Scientist: A phenylalanine sits in a loop of our target, a bacterial acyl-CoA thioester hydrolase, and the binder is a 76-residue miniprotein that meets it with a β-sheet.

The target sequence is MRFHETIHGVYFDDLDAFHILHNARYLLLFEHAIGSFWRHLGWAGVLDFNTNPDQYHLVRANSLDYQRPVIGTGQVRVRVWVERLGRTSLTFGLRVMPLDEDIDHATGRRTVVRVDPETKRPCAWTAAFRAEIAPYCAHIETEAGK

The starting binder is MRRFEFHQRVRRVTEEEMRAAIERVKREGWRLIYPYADEEGDRILAYANEERNVYRLFKRTPSGNYFILYIEVEEV

Modelled complex:
Amino acid sequence: MRFHETIHGVYFDDLDAFHILHNARYLLLFEHAIGSFWRHLGWAGVLDFNTNPDQYHLVRANSLDYQRPVIGTGQVRVRVWVERLGRTSLTFGLRVMPLDEDIDHATGRRTVVRVDPETKRPCAWTAAFRAEIAPYCAHIETEAGK
Amino acid sequence: MRRFEFHQRVRRVTEEEMRAAIERVKREGWRLIYPYADEEGDRILAYANEERNVYRLFKRTPSGNYFILYIEVEEV
């Protein structure tokens, strides 16, 4: 199973009054790491649903487990993989780590759902997308119950 | 599955109480992980006991108020 890994800055405005990385800012780290992952797969920085219909997807859920505080400004390493690929959903797995250690500041998940922009209802990922993402997947769901 | 509980609390303390608490963590061998000082802003010292996953952050404001933040992380 492959993963994608990025380095992100932690800046003064990310810190709380005790200079600890604010718990909510981890979701922005996830956003940036997942955005980097899309770019790594060759997705353009400009949304074009006619050319890439899988770009229209919405965040359904996030979860985070905080294990070691990030204190002060600096950099963190964020690892992204696909924990589960469903018919209309995808769950990313994420780890936020120090630059130089294989330990966790936090772990998390983010679930997105592909949505038809006209109907606003969930729809299946394209076959091309499923093939492109498969090397990064720990678990790929088939048809429901199969 | 590994889960963690993140416990934290803040105490306002006197300067003398903060000095004593800093000396305790130093005597106990905690590692200083964040020495921050801004001439016109806050001063913050963060000490860690990594084996126990426990942290103490000592803050002095420019107005002379002193706060201790206690962080303890337990795997449940």

How do they fit together?

Colleague: Every structure and binding outcome here is computed, with nothing measured. That phenylalanine is target Phe18, in a loop with Ala17, His19 and Ile20. The binder's sheet also covers a second target stretch, from Tyr66 on a strand through the loop holding Gln67, Arg68, Pro69, Ile71 and Gly72.

Scientist: All mutations are in the binder, and the start is the current lead. What does Lys59Glu+Val73Ala do?

Colleague: It is a large predicted loss. Lys59, on strand 4, hydrogen-bonds to the backbone of target Ala17 and lies against Phe18, while Val73 on strand 5 touches target Gln67. The candidate has no reliable docking. Glutamate cannot donate that bond and alanine has less reach, so either may contribute.

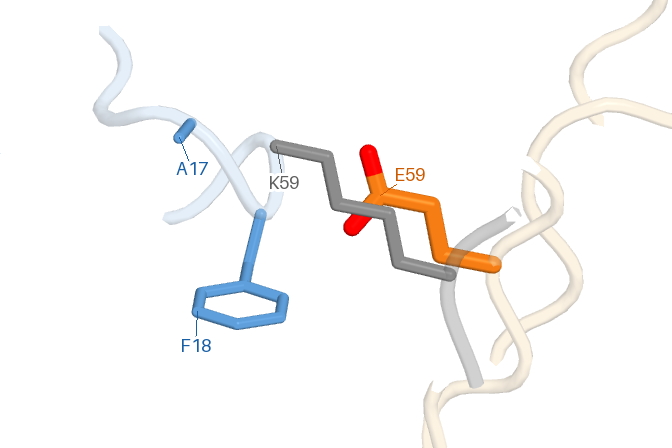
Lys59Glu beside target Ala17 and Phe18, with the old side chain gray, the new one orange and target residues blue. In every panel, a dashed line is a polar contact in that particular model; the text goes by what most predictions agree on, which may be fewer bonds.

Scientist: And Ile44Leu+Ala46Leu, on strand 3?

Colleague: This is a far poorer predicted binder. In the lead, Ile44 meets target Phe18 and His19, and Ala46 meets Ile71. The mutant cannot be placed with confidence. Both stay hydrophobic, so altered branching or added bulk may be the trouble.

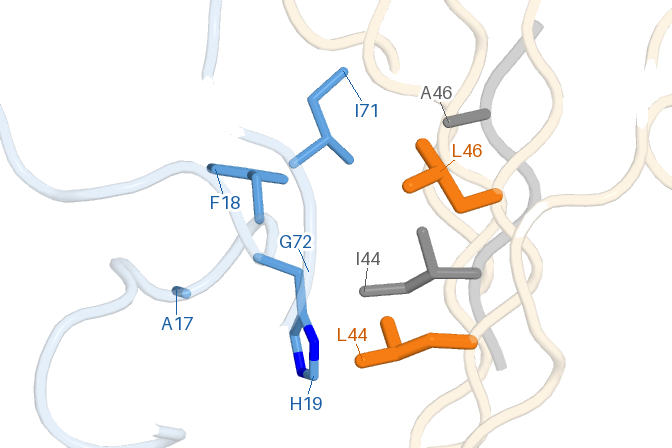
Ile44Leu+Ala46Leu with target Ala17, Phe18, His19, Ile71 and Gly72.

Scientist: What about Ile33Tyr+Tyr34Gln, on strand 2?

Colleague: It underperforms badly in silico. Tyr34 hydrogen-bonds to target His19 and rests on His19, Ile71 and Gly72, whereas Gln34 holds no lasting contact. Tyr33 engages target Ile71, which Ile33 only grazes, but binder Phe6 loses Pro69 and Leu57 loses Ile71. A ring one position along apparently cannot stand in for Tyr34.

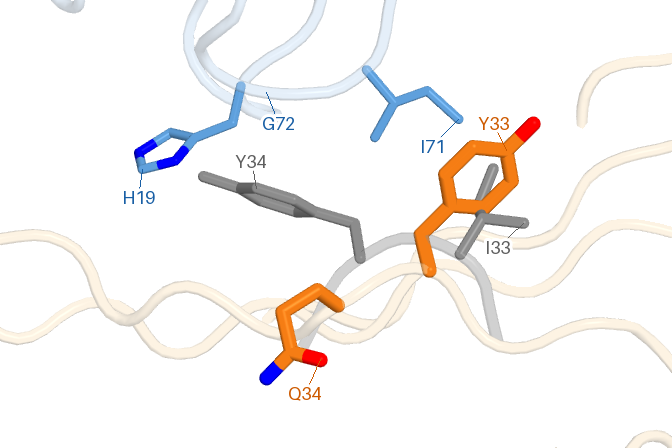
Ile33Tyr+Tyr34Gln with target His19, Ile71 and Gly72.

Scientist: How does Asn53Pro+Leu57Gln fare, on strand 4?

Colleague: It is expected to reduce affinity sharply. Asn53 hydrogen-bonds to the backbone of target Gln67, and Leu57 nestles among target Phe18, Ile20 and Ile71. No dependable pose emerges. Proline cannot donate a hydrogen bond and glutamine brings a polar group to a greasy patch, both plausible costs.

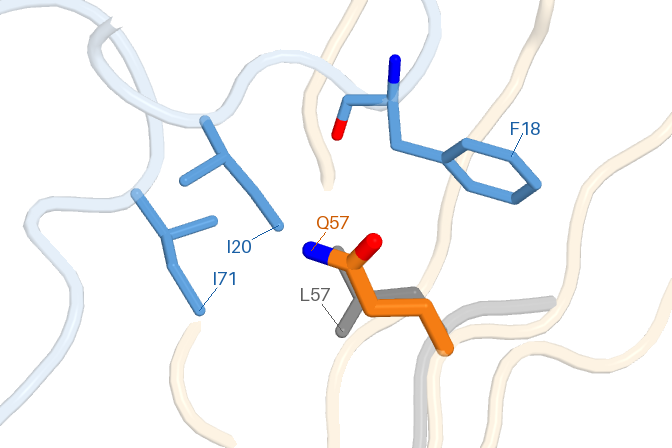
Leu57Gln, laid onto the earlier design's pose, with target Phe18, Ile20 and Ile71.

Scientist: Suppose we take Val10Phe+Leu57Met.

Colleague: Predicted binding is essentially unchanged, so the lead stays. Met57 keeps leucine's partners, target Phe18, Ile20 and Ile71, as suits a flexible hydrophobic chain. On strand 1, Val10 sits against target Phe18, but the larger Phe10 only brushes it.

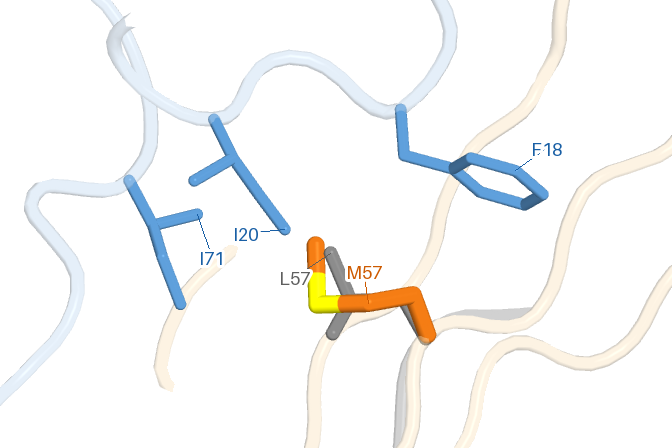
Leu57Met with target Phe18, Ile20 and Ile71.

Scientist: What happens with Tyr36Ala+Leu57Pro?

Colleague: The predicted loss is severe. Tyr36, on strand 2, leans on target His19 in the lead, and Leu57 covers the hydrophobic patch. The candidate's placement is uncertain. Alanine removes a ring, and proline lacks the backbone NH that strands use to pair, so the sheet itself may suffer.

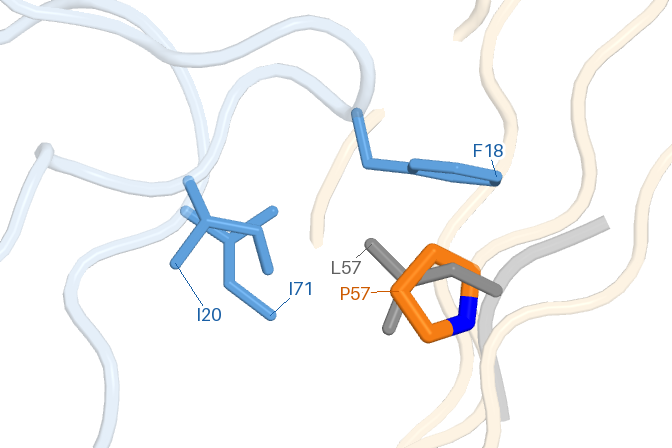
Leu57Pro with target Phe18, Ile20 and Ile71.

Scientist: And Phe67Tyr+Leu69Met, on strand 5?

Colleague: It performs about as well as the lead in silico and is not carried forward. Both positions touch target Phe18 before and after, and Met69 also reaches Ile20. Keeping a ring at one and a pliable nonpolar chain at the other seems to preserve the fit.

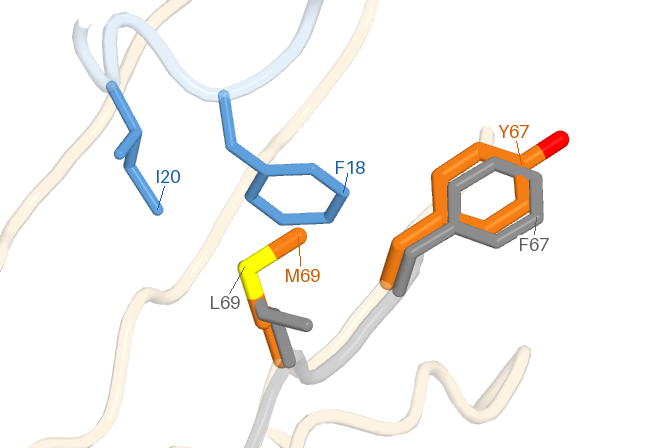
Phe67Tyr+Leu69Met with target Phe18 and Ile20.

Scientist: What does Asp42Gln+Asn53Gln give?

Colleague: A poorer predicted binder. Asp42, on strand 3, skims target Ala17, and Gln42 has no persistent contact. Gln53 loses asparagine's hydrogen bond to the target Gln67 backbone and only grazes Gln67 and Arg68. The amide is the same, but an extra methylene may put it out of register.

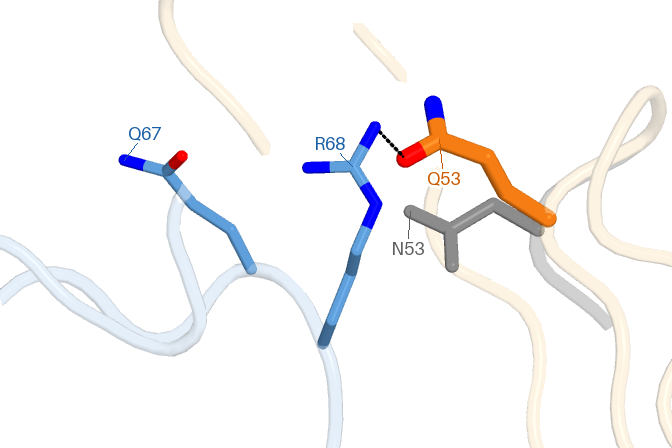
Asn53Gln with target Gln67 and Arg68.

Scientist: How about Ile44Ala+Leu69Phe?

Colleague: That is expected to reduce affinity greatly. Ile44 and Leu69 both flank target Phe18 in the lead, with Ile44 also on His19. The candidate finds no convincing pose. Shrinking one side chain and enlarging the other may spoil the cradle around that ring.

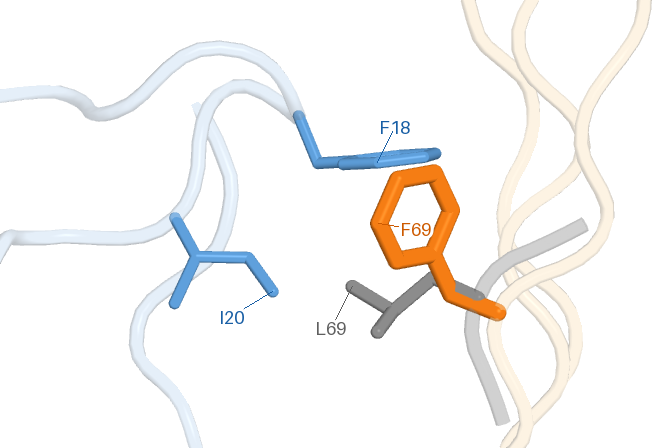
Leu69Phe, laid onto the earlier design's pose, with target Phe18 and Ile20.

Scientist: And Tyr34Ile+Leu69Phe?

Colleague: It underperforms in silico. Ile34 keeps none of tyrosine's steady contacts, including the bond to target His19, and the binder shifts. Phe69 touches target Phe18 and now His19. Binder Gln8 picks up Phe18, Ile33 picks up Ile71, and Tyr36 trades His19 for Gly72, while Val10 and Ile44 leave Phe18. The new contacts apparently do not repay the lost ones.

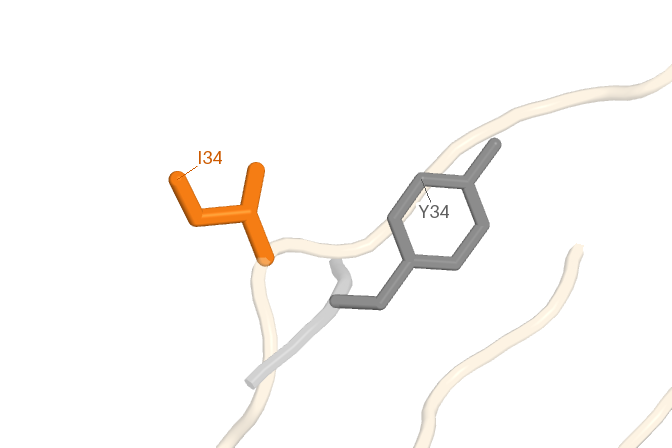
Tyr34Ile, with the old binder laid onto the new pose and no target residue near enough to draw.

Scientist: What is the outcome for Phe6Gly+Asn53His?

Colleague: A predicted loss. Phe6, on strand 1, lies against target Tyr66 and Pro69, and glycine gives up both. His53 retains the hydrogen bond to the target Gln67 backbone. That points toward the missing ring, or glycine loosening the strand, though the pair is not separated.

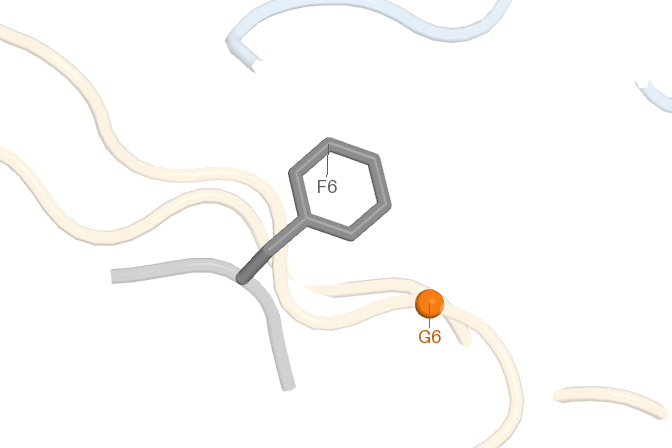
Phe6Gly, with the old binder laid onto the new pose and no target residue within drawing range.

Scientist: Where does Tyr55Trp+Leu69Ile land?

Colleague: It is a much poorer predicted binder. Tyr55, on strand 4, rests on target Pro69, and Leu69 on target Phe18. The candidate has no trustworthy docking to inspect. The wider indole or isoleucine's branch near the backbone might fit poorly.

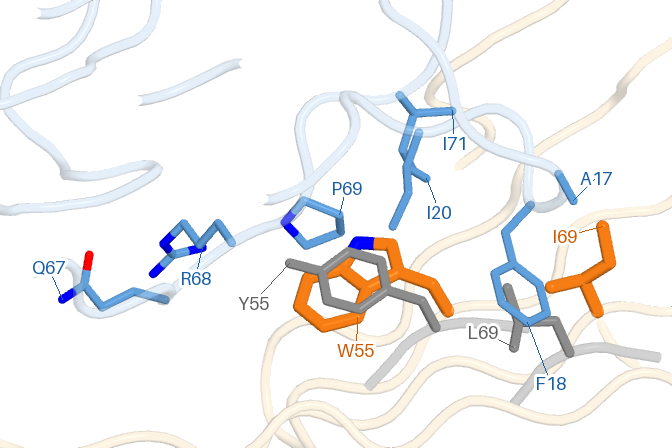
Tyr55Trp+Leu69Ile with target Ala17, Phe18, Ile20, Gln67, Arg68, Pro69 and Ile71.

Scientist: What about Met18Phe+Leu57Phe?

Colleague: It outperforms the start in silico and becomes the current lead. Binder position 18, on helix 1, has no steady target contact either way. Phe57 meets target Phe18, Ile20 and Ile71 as leucine does, while binder Ile33 takes over from Ala46 against Ile71. A broad ring may fill this patch better, but an indirect effect from the helix remains possible.

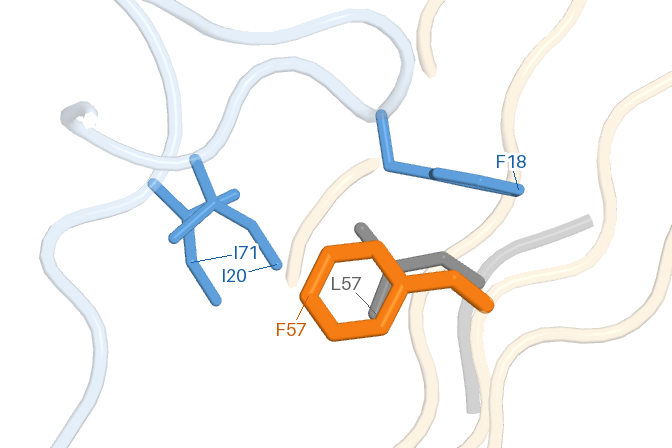
Leu57Phe with target Phe18, Ile20 and Ile71.

Scientist: On that lead, what does Phe6Met+Tyr36His do?

Colleague: It is expected to reduce affinity. Phe6 touches only target Tyr66 in this lead, while Met6 spreads over Tyr66, Gln67, Arg68 and Pro69. His36 keeps target His19 but loses tyrosine's contact with the helical Phe12. Elsewhere, binder Tyr55 gains target Ile71, and the binder's own Ile71 gains Pro69. Wider contact does not explain a loss, so aromatic surface at either mutated position may matter more.

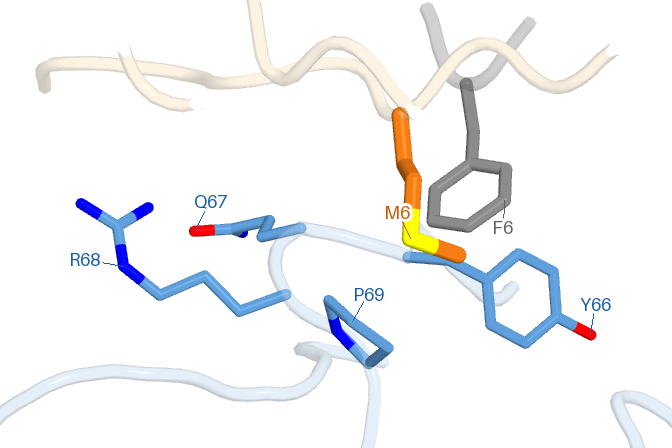
Phe6Met with target Tyr66, Gln67, Arg68 and Pro69.

Scientist: And Phe6Trp+Ile33Val?

Colleague: This is a predicted gain, and both mutations pass into the current lead. Trp6 extends from target Tyr66 across Gln67, Arg68 and Pro69, while the shorter Val33 eases away from target Ile71. Methionine reaches the same residues, so any advantage at position 6 probably comes from the flat, rigid indole. Val33 may contribute too.

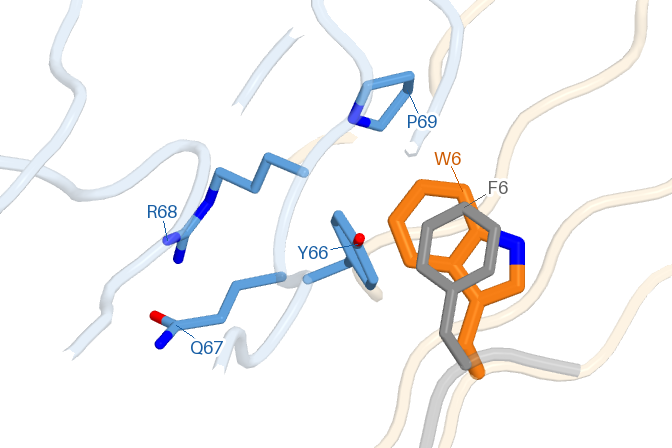
Phe6Trp with target Tyr66, Gln67, Arg68 and Pro69.

Scientist: What follows from Trp6Phe+Phe57Leu?

Colleague: It underperforms the current lead in silico. Phe6 holds target Tyr66 and Pro69 but lets go of Gln67 and Arg68. Leu57 holds target Phe18 and Ile20 but loses Ile71, which binder Ala46 regains. Since binder Phe18 and Val33 remain, this supports the larger rings as a pair without dividing the credit.

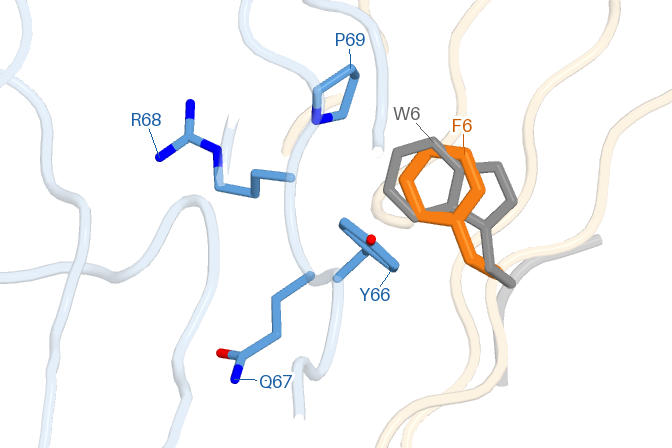
Trp6Phe with target Tyr66, Gln67, Arg68 and Pro69.

Scientist: How does Arg3His+Arg19Glu compare?

Colleague: It is a predicted draw, and the lead stands. Binder position 3, in a loop, only skims target Asp65 with either side chain. Binder position 19, on helix 1, stays off the interface, which may be why reversing its charge matters little.

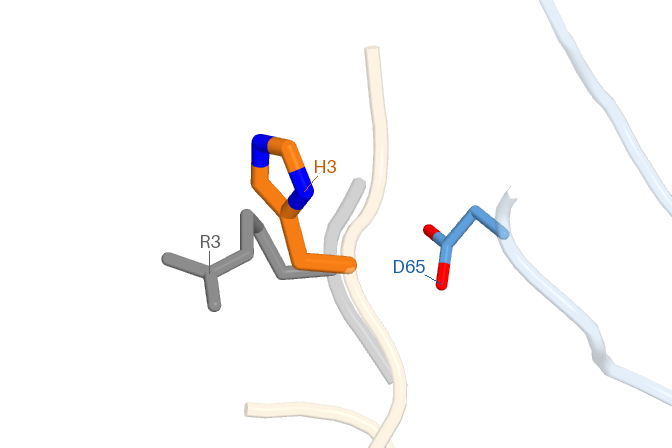
Arg3His with target Asp65.

Scientist: Which design is best overall?

Colleague: The one carrying Phe6Trp+Met18Phe+Ile33Val+Leu57Phe. It is a far better predicted binder than the start, with a confidently modelled interface.

Its sequence is MRRFEWHQRVRRVTEEEFRAAIERVKREGWRLVYPYADEEGDRILAYANEERNVYRFFKRTPSGNYFILYIEVEEV

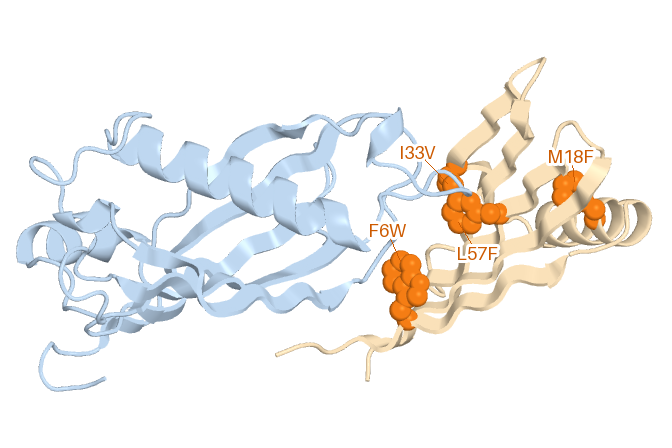
The whole final complex, with the target pale blue, the binder pale orange and side chains differing from the start as orange spheres.

Scientist: So what does this target want from a binder?

Colleague: The predictions favor a nonpolar cradle for target Phe18, built from binder Val10, Ile44, Phe57, Phe67 and Leu69, with Phe57 also reaching Ile20 and Ile71. Methionine at 57 or 69 and tyrosine at 67 appear tolerated. Along the target's Tyr66 to Pro69 stretch they favor aromatic cover from binder Trp6, Phe4 and Tyr55, with Val73 beside Gln67. They also favor keeping Tyr36 against target His19 and the hydrogen bonds from binder Tyr34 to His19, Lys59 to the Ala17 backbone and Asn53 to the Gln67 backbone.

Because the mutations come in pairs, the cautions are inferences. The predictions argue against proline or glycine in the contacting strands, a polar residue at 57, an acid at 59, glutamine at 53, and removing tyrosine at 34 or 36. Bulk appears useful at 6 and 57, but candidates enlarging 46, 55 or putting a ring at 69 are predicted losses, so larger side chains are favored only where the target seems to leave room.